# Editing a nanobody against a bacterial multiple CBS domains-containing cytosolic protein

Target: MGETINDQVAKHIEIRNNQIVVEVTPQLTNQFGTLSKSVTVAIIEETIKSVMRKHKKLEVMIESLNIFYIRTVQIESEVEVLYTILDMGRNFAKVEVSMESAKQPVAKALIMCQLLDH

Starting nanobody, numbered sequentially along the chain: QVKLEESGGGSVQTGGSLRLTCAASGRTEDIFLSGWFRQAPGKEREFVSGIFRSGVVIGYADSVKGRFTISRDNAKNTVDLQMNSLKPEDTAIYYCAANDPLIVRLRESGFDYWGQGTQVTVSS

Modelled complex:
Amino acid sequence: MGETINDQVAKHIEIRNNQIVVEVTPQLTNQFGTLSKSVTVAIIEETIKSVMRKHKKLEVMIESLNIFYIRTVQIESEVEVLYTILDMGRNFAKVEVSMESAKQPVAKALIMCQLLDH
Amino acid sequence: QVKLEESGGGSVQTGGSLRLTCAASGRTEDIFLSGWFRQAPGKEREFVSGIFRSGVVIGYADSVKGRFTISRDNAKNTVDLQMNSLKPEDTAIYYCAANDPLIVRLRESGFDYWGQGTQVTVSS
Repeated sequence: MGETINDQVAKHIEIRNNQIVVEVTPQLTNQFGTLSKSVTVAIIEETIKSVMRKHKKLEVMIESLNIFYIRTVQIESEVEVLYTILDMGRNFAKVEVSMESAKQPVAKALIMCQLLDH
Repeated sequence: QVKLEESGGGSVQTGGSLRLTCAASGRTEDIFLSGWFRQAPGKEREFVSGIFRSGVVIGYADSVKGRFTISRDNAKNTVDLQMNSLKPEDTAIYYCAANDPLIVRLRESGFDYWGQGTQVTVSS
């Protein structure tokens, strides 16, 4: 069974179905015209909250967020936000977020969530 | 399956204030990002301000920064735009918008649901 280029793209998309897209516009940038760090954190936190609500029907509280900033991103760039649920128990979830632009790493975060009343 | 309705538009003199309200109904729990856009005569629809479902503000257009404040009330399913120190250049049809997909794109194509618009007119 051979895979075509389109099959490989479709498979890649499935692997990254936890992907969110951010367009970097001036409203999202700091005084240097690069994606703001505070906006980056907000996007990560809001993404996790929304994903848990939509796909797991769980409300969550962010207990901790550890982020490493790797590369700045300029206006008019597009950032992909990828998440992976690493572990999930009765009352907690551990989530990893990777941010990329033009296939280059932008940031990486590890988040611990408290799962609320479920 | 989200319906948006704007209210609060009208006429005001330069320096005045208006508060716009966007009421959401339907599957409002699916909303990720809400925002306000405006369209002046002969211009493209432009982003004014956005807010996440949690109430975290994600931005303001430079032209309104410091004068406009976006807020939301999840109990009422409303998103408000408080507009102070209004100028004739703020004259436009103001549109409420929201998206369901996890997309942060602060332009028309980034939003799935739209209200009908409300006119704001600022006279000299």

All structures and binding effects here are computed rather than measured, and may be mistaken.

## Step 1: S54→R/R105→H

With S54→R/R105→H, the binder is predicted to bind far less strongly. In the starting design, CDR2's S54 hydrogen-bonds to target E46, and CDR3's R105 forms salt bridges with target E23 and E78. The variant has no reliable docked structure. Histidine, shorter and mostly neutral, probably serves those acids poorly, though the bulky R54 may also contribute.

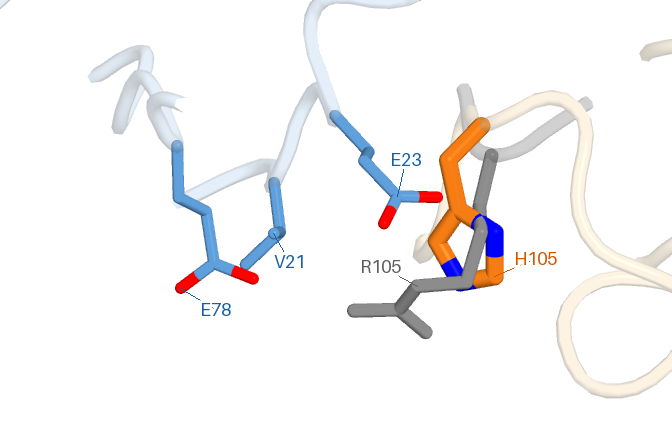
R105→H overlaid on the earlier pose near target V21, E23 and E78, with the old side chain gray, the new one orange and target residues blue. Here and below, any dashes link polar atoms that lie close in one sampled model; the description keeps to bonds found in a majority of the models.

## Step 2: V56→S/L102→K

Against the incumbent, still the starting design, V56→S/L102→K is predicted to leave a much poorer binder. CDR2's V56 only grazes target A42 and E46, while CDR3's L102 rests against target I20. The variant's placement is uncertain, but putting a charge at that hydrophobic contact is a plausible cost.

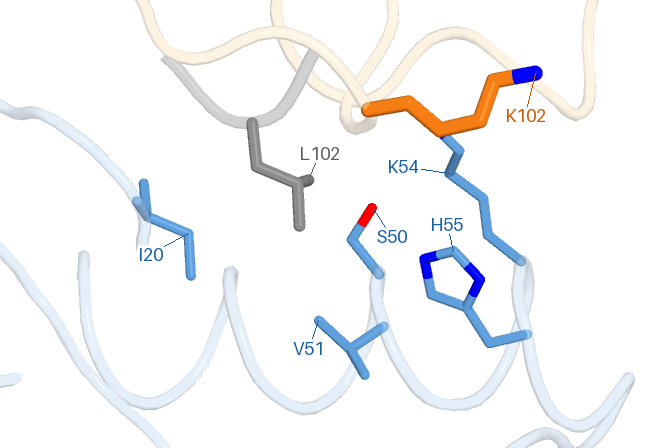
L102→K overlaid on the earlier pose near target I20, V51 and K54.

## Step 3: E29→Y/V104→I

On this prediction, E29→Y/V104→I makes binding stronger. In CDR1, E29 hardly reaches target R53, whereas Y29 lies against it and makes a backbone hydrogen bond. In CDR3, I104 keeps valine's backbone pairing with target V21 and E23 and its contact with V22, and also reaches target I43. Either added contact could explain the gain, and both swaps enter the incumbent.

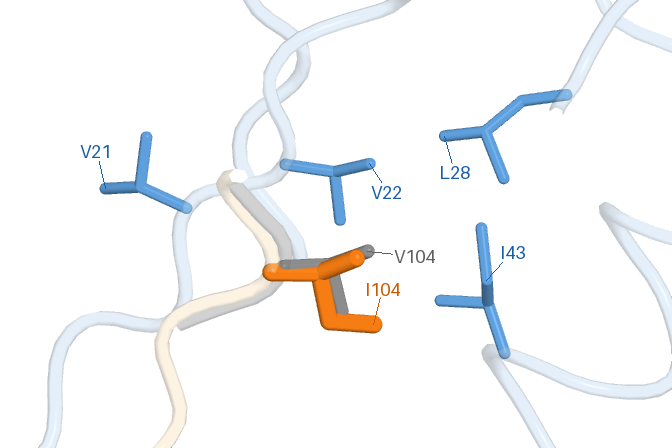
V104→I with target V21, V22, L28 and I43.

## Step 4: G59→S/R105→Y

G59→S/R105→Y is a large predicted loss for binding, with no dependable pose. CDR2's G59 only skims target Q27. Tyrosine cannot reproduce R105's salt bridges to target E23 and E78, which seems the likelier problem, although the swaps are not separated.

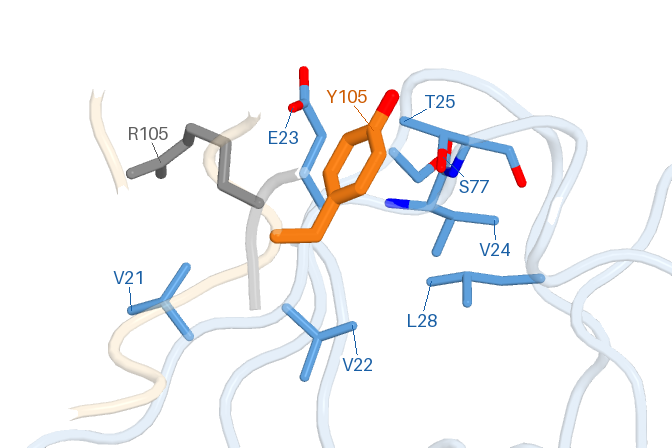
R105→Y overlaid on the earlier pose near target V21, E23 and T25.

## Step 5: I104→L/R105→I

Variant I104→L/R105→I is predicted to be sharply affinity-lowering, and its binding mode is unresolved. Leucine moves the branch point of the side chain that fits against target V22 and I43, and I105 offers no charge to target E23 or E78. Either could unsettle this stretch of CDR3.

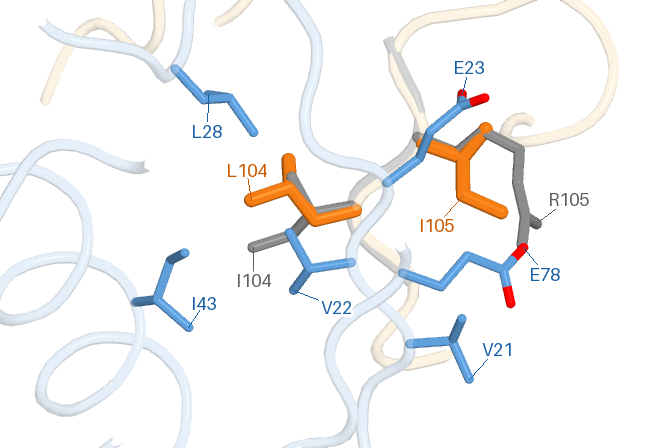
I104→L/R105→I with target V22, E23, I43 and E78.

## Step 6: Y29→W/L106→Y

If the incumbent takes Y29→W/L106→Y, it is expected to bind much more weakly. Y29 leans on target R53, and CDR3's L106 meets target L28. Both replacements are larger and may crowd their sites, but the model gives no trustworthy complex to check.

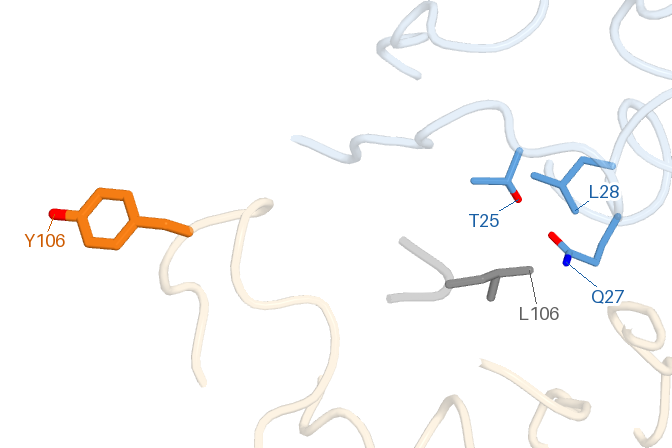
L106→Y overlaid on the earlier pose near target T25, Q27 and L28.

## Step 7: I58→G/R107→M

Relative to the incumbent, I58→G/R107→M is predicted to give a far poorer binder, which the model cannot place reliably. Glycine removes the CDR2 side chain that covers target L28. Methionine removes the charge behind CDR3's R107 salt bridge to target E23. Either loss could matter.

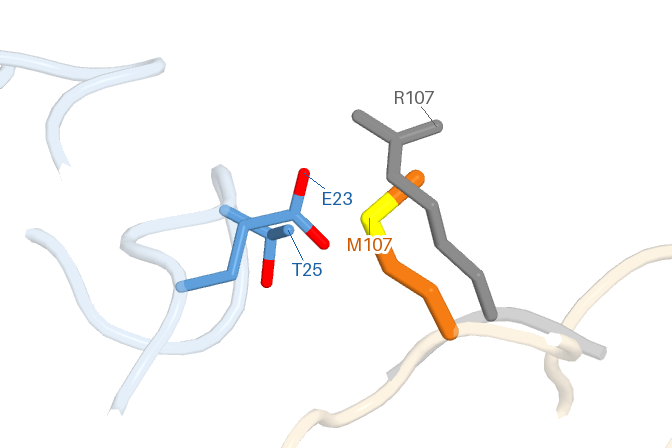
R107→M overlaid on the earlier pose near target E23 and T25.

## Step 8: I103→S

By this calculation, I103→S makes binding far weaker and leaves the docking uncertain. CDR3's I103 only brushes target V21, so its contacts do not explain so large a drop. An effect on loop shape in this sequence is possible.

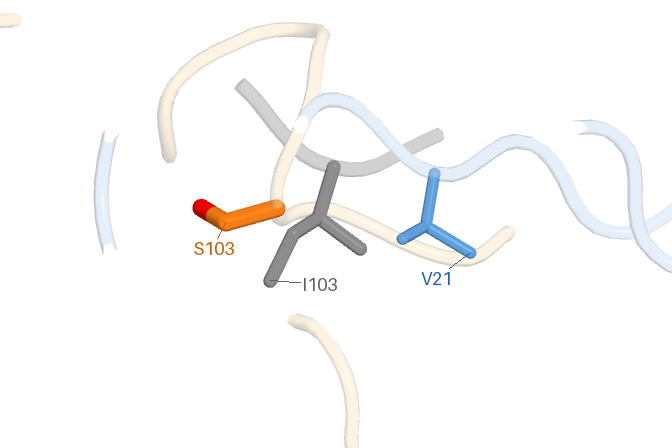
I103→S overlaid on the earlier pose beside target V21.

## Step 9: P101→G

P101→G is a predicted gain for binding. Neither residue holds a lasting contact with the target at this CDR3 position. Glycine allows backbone angles that proline forbids, so the loop may settle more comfortably. G101 joins the incumbent.

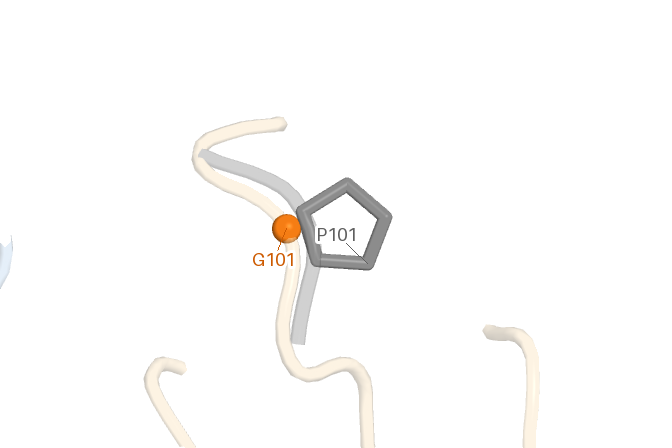
P101→G, with no target residue near enough to draw.

## Step 10: F32→H/I104→W

Variant F32→H/I104→W is computed to be strongly affinity-lowering, with no credible pose. CDR1's F32 lies across target E46, T47 and S50 on a helix, and histidine is a smaller, more polar cover. Tryptophan may also be too large for I104's place beside target V22 and I43.

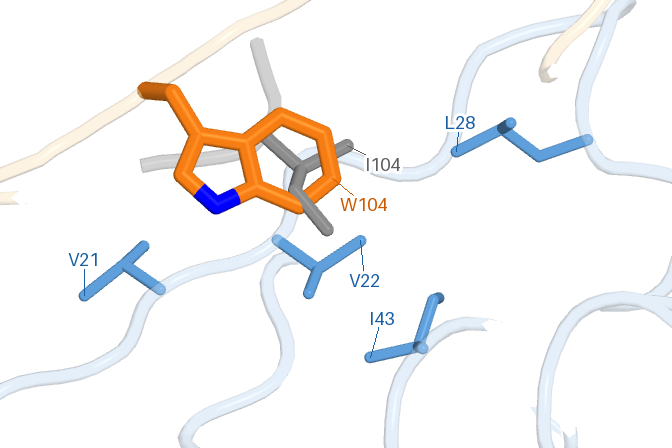
I104→W overlaid on the earlier pose near target V22, L28 and I43.

## Step 11: D100→E/I103→S

With D100→E/I103→S, the binder is predicted to bind more strongly. CDR3's E100 keeps aspartate's backbone hydrogen bond to target K54. Where I103 made only glancing contact, S103 sits against target V21 and hydrogen-bonds to its backbone. Binder D30 gains contact with target K54 and binder R105 with V21, while binder L102 loses its backbone bond to V21.

The same serine fared badly in step 8, so its value apparently depends on G101, E100 or both. Both swaps are carried forward.

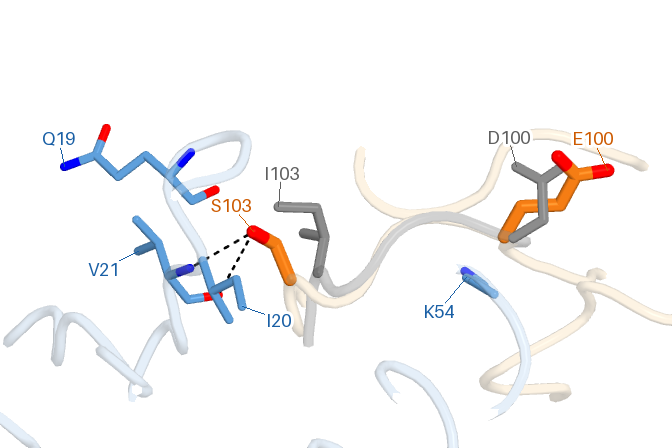
D100→E/I103→S with target Q19, I20, V21 and K54.

## Step 12: D30→K/L102→D

Against the incumbent, D30→K/L102→D is predicted to leave a poorer binder. CDR1's K30 scarcely reaches target K54, perhaps through like-charge repulsion. D102 gains a backbone bond to target V21 but gives up leucine's contact with I20. Binder L106 picks up target Q27, yet S103 loses its hold on target V21 and Y29 no longer rests against target R53.

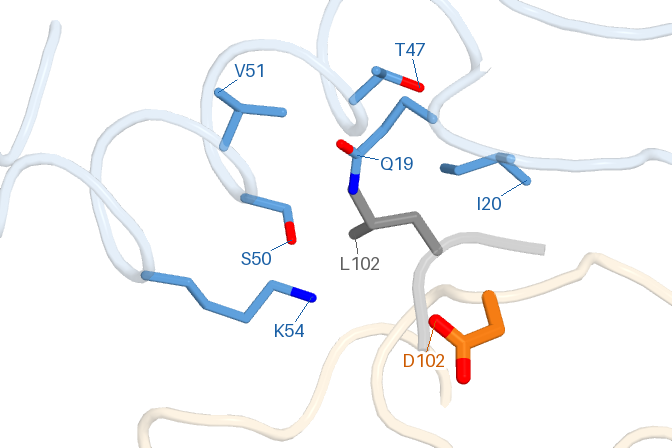
L102→D with target I20, S50, V51 and K54.

## Step 13: F52→M/R107→H

On this prediction, F52→M/R107→H makes binding much weaker. CDR2's M52 touches target E46 as phenylalanine did, but H107 has no persistent contact where arginine formed a salt bridge with target E23. A new contact between binder L106 and target Q27 does not compensate. The lost salt bridge is the likelier cause, though it is not tested alone.

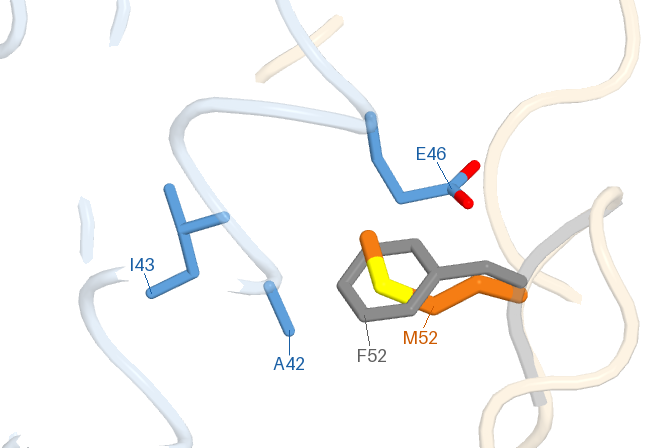
F52→M with target A42, I43 and E46.

## Step 14: L102→S/I104→Y

L102→S/I104→Y is a large modelled loss for binding. Unlike leucine, S102 only grazes target I20 and V21. Y104 keeps target V22 and I43, reaches I20, and hydrogen-bonds to T47 and the backbone of I43 and T47. However, its backbone pairing survives only with V21, and the link to E23 is gone. Binder S103 also lets go of target V21, and D30 of target K54. The new bonds apparently cannot repay the disturbed strand pairing and lost leucine.

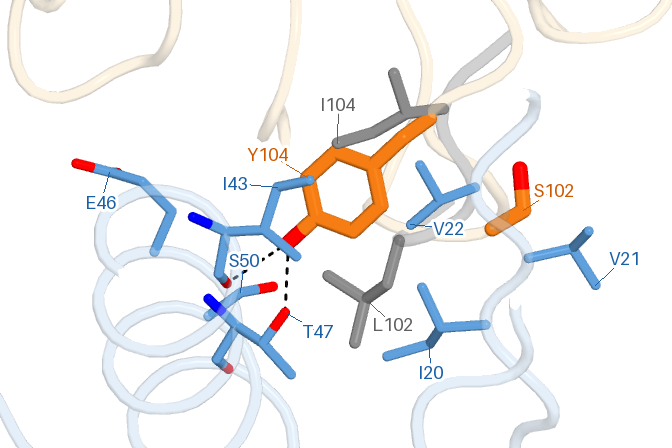
L102→S/I104→Y with target I20, V22, I43 and T47.

## Step 15: I104→T/R107→P

Variant I104→T/R107→P is predicted to be severely affinity-lowering, and no clear pose emerges. Threonine puts a hydroxyl beside hydrophobic target V22 and I43. Proline cannot form R107's salt bridge to target E23 and may also constrain the loop.

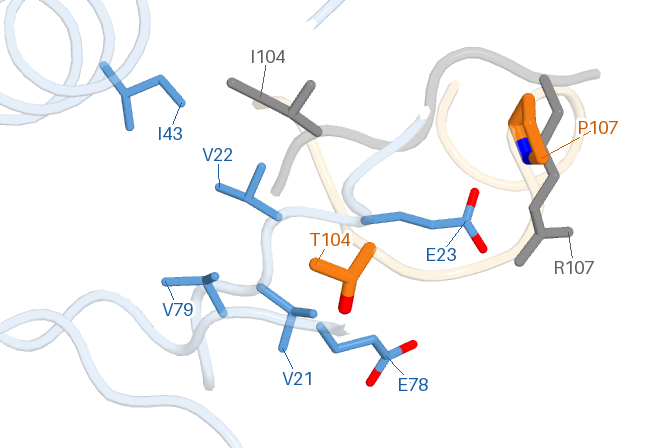
I104→T/R107→P overlaid on the earlier pose near target V22, E23 and I43.

## Step 16: G101→L/R105→K

If edited by G101→L/R105→K, the binder is expected to bind less strongly. By now R105 lies against target V21 and E23 without its earlier salt bridges, and K105 does likewise. L101 lacks even glycine's faint contact with target K54. Elsewhere, binder Y29 loses its backbone bond to target R53, D30 its contact with K54, and S103 its close fit against V21. These scattered losses suggest a shifted loop.

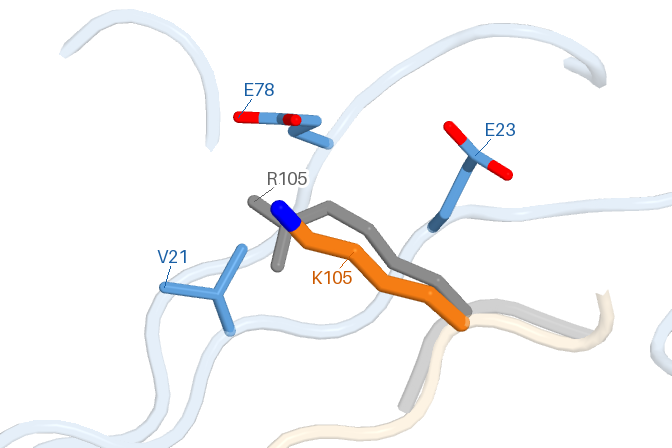
R105→K with target V21, E23 and E78.

## Step 17: G101→A

Compared with the incumbent, G101→A is predicted to give a poorer binder. Both residues only skim target K54. Binder V56 gains contact with target E46 and binder L102 with K54, but S103 loses its hydrogen bond and close contact with target V21. Together with the proline and leucine variants, this suggests that glycine's backbone freedom helps seat CDR3.

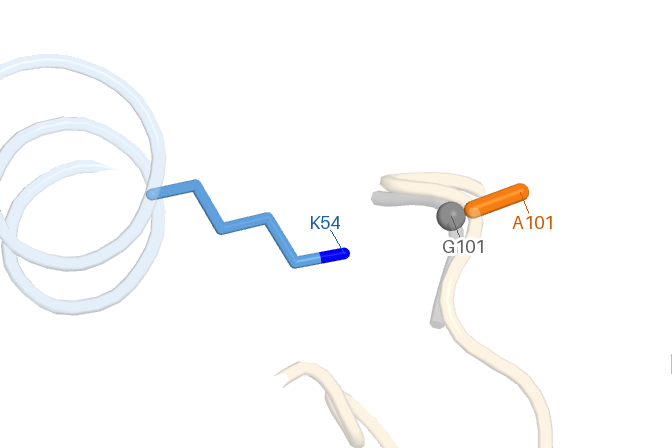
G101→A beside target K54.

## What the predictions favor

The best design is the incumbent from step 11, carrying E29→Y/D100→E/P101→G/I103→S/V104→I. It is predicted to bind far better than the start, with a confidently modelled interface.

Final sequence: QVKLEESGGGSVQTGGSLRLTCAASGRTYDIFLSGWFRQAPGKEREFVSGIFRSGVVIGYADSVKGRFTISRDNAKNTVDLQMNSLKPEDTAIYYCAANEGLSIRLRESGFDYWGQGTQVTVSS

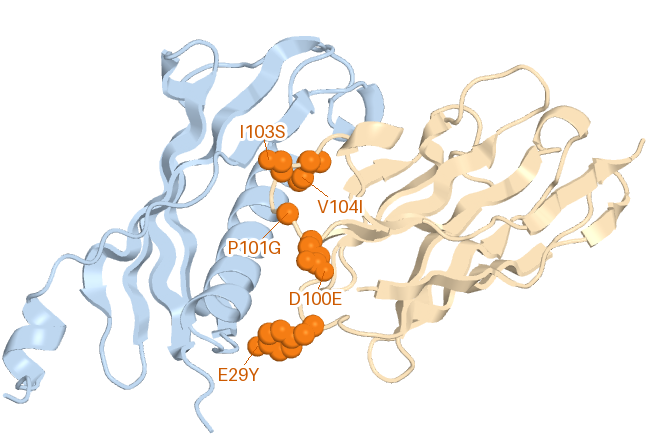
The final complex, with the target pale blue, the binder pale orange and side chains that differ from the start as orange spheres.

The predictions favor a CDR3 that runs along the target's I20–E23 strand. Binder 104 pairs with the backbone of target V21 and E23, and suits a beta-branched hydrophobic side chain, with isoleucine reaching both V22 and I43. Leucine at binder 102 covers target I20, and arginines at 105 and 107 face the acidic E23. Glycine is preferred at 101, while serine at 103 is favored only in the setting of G101 and E100.

Around this strand, binder I58 and L106 supply aliphatic cover for target L28, and framework F47 meets target Q27. Along the target helix, the binder places aromatic F32 and F52 against E46, the S54 hydroxyl on that same acid, Y29 against R53, and acidic D30 and E100 by K54.

The predictions disfavor polar or charged residues at binder 102, aromatics, leucine or threonine at 104, replacing either CDR3 arginine, and proline, alanine or leucine at 101. Most of these warnings come from paired swaps, so individual blame is inferred. Only position 101 and the context-dependent serine at 103 are tested alone.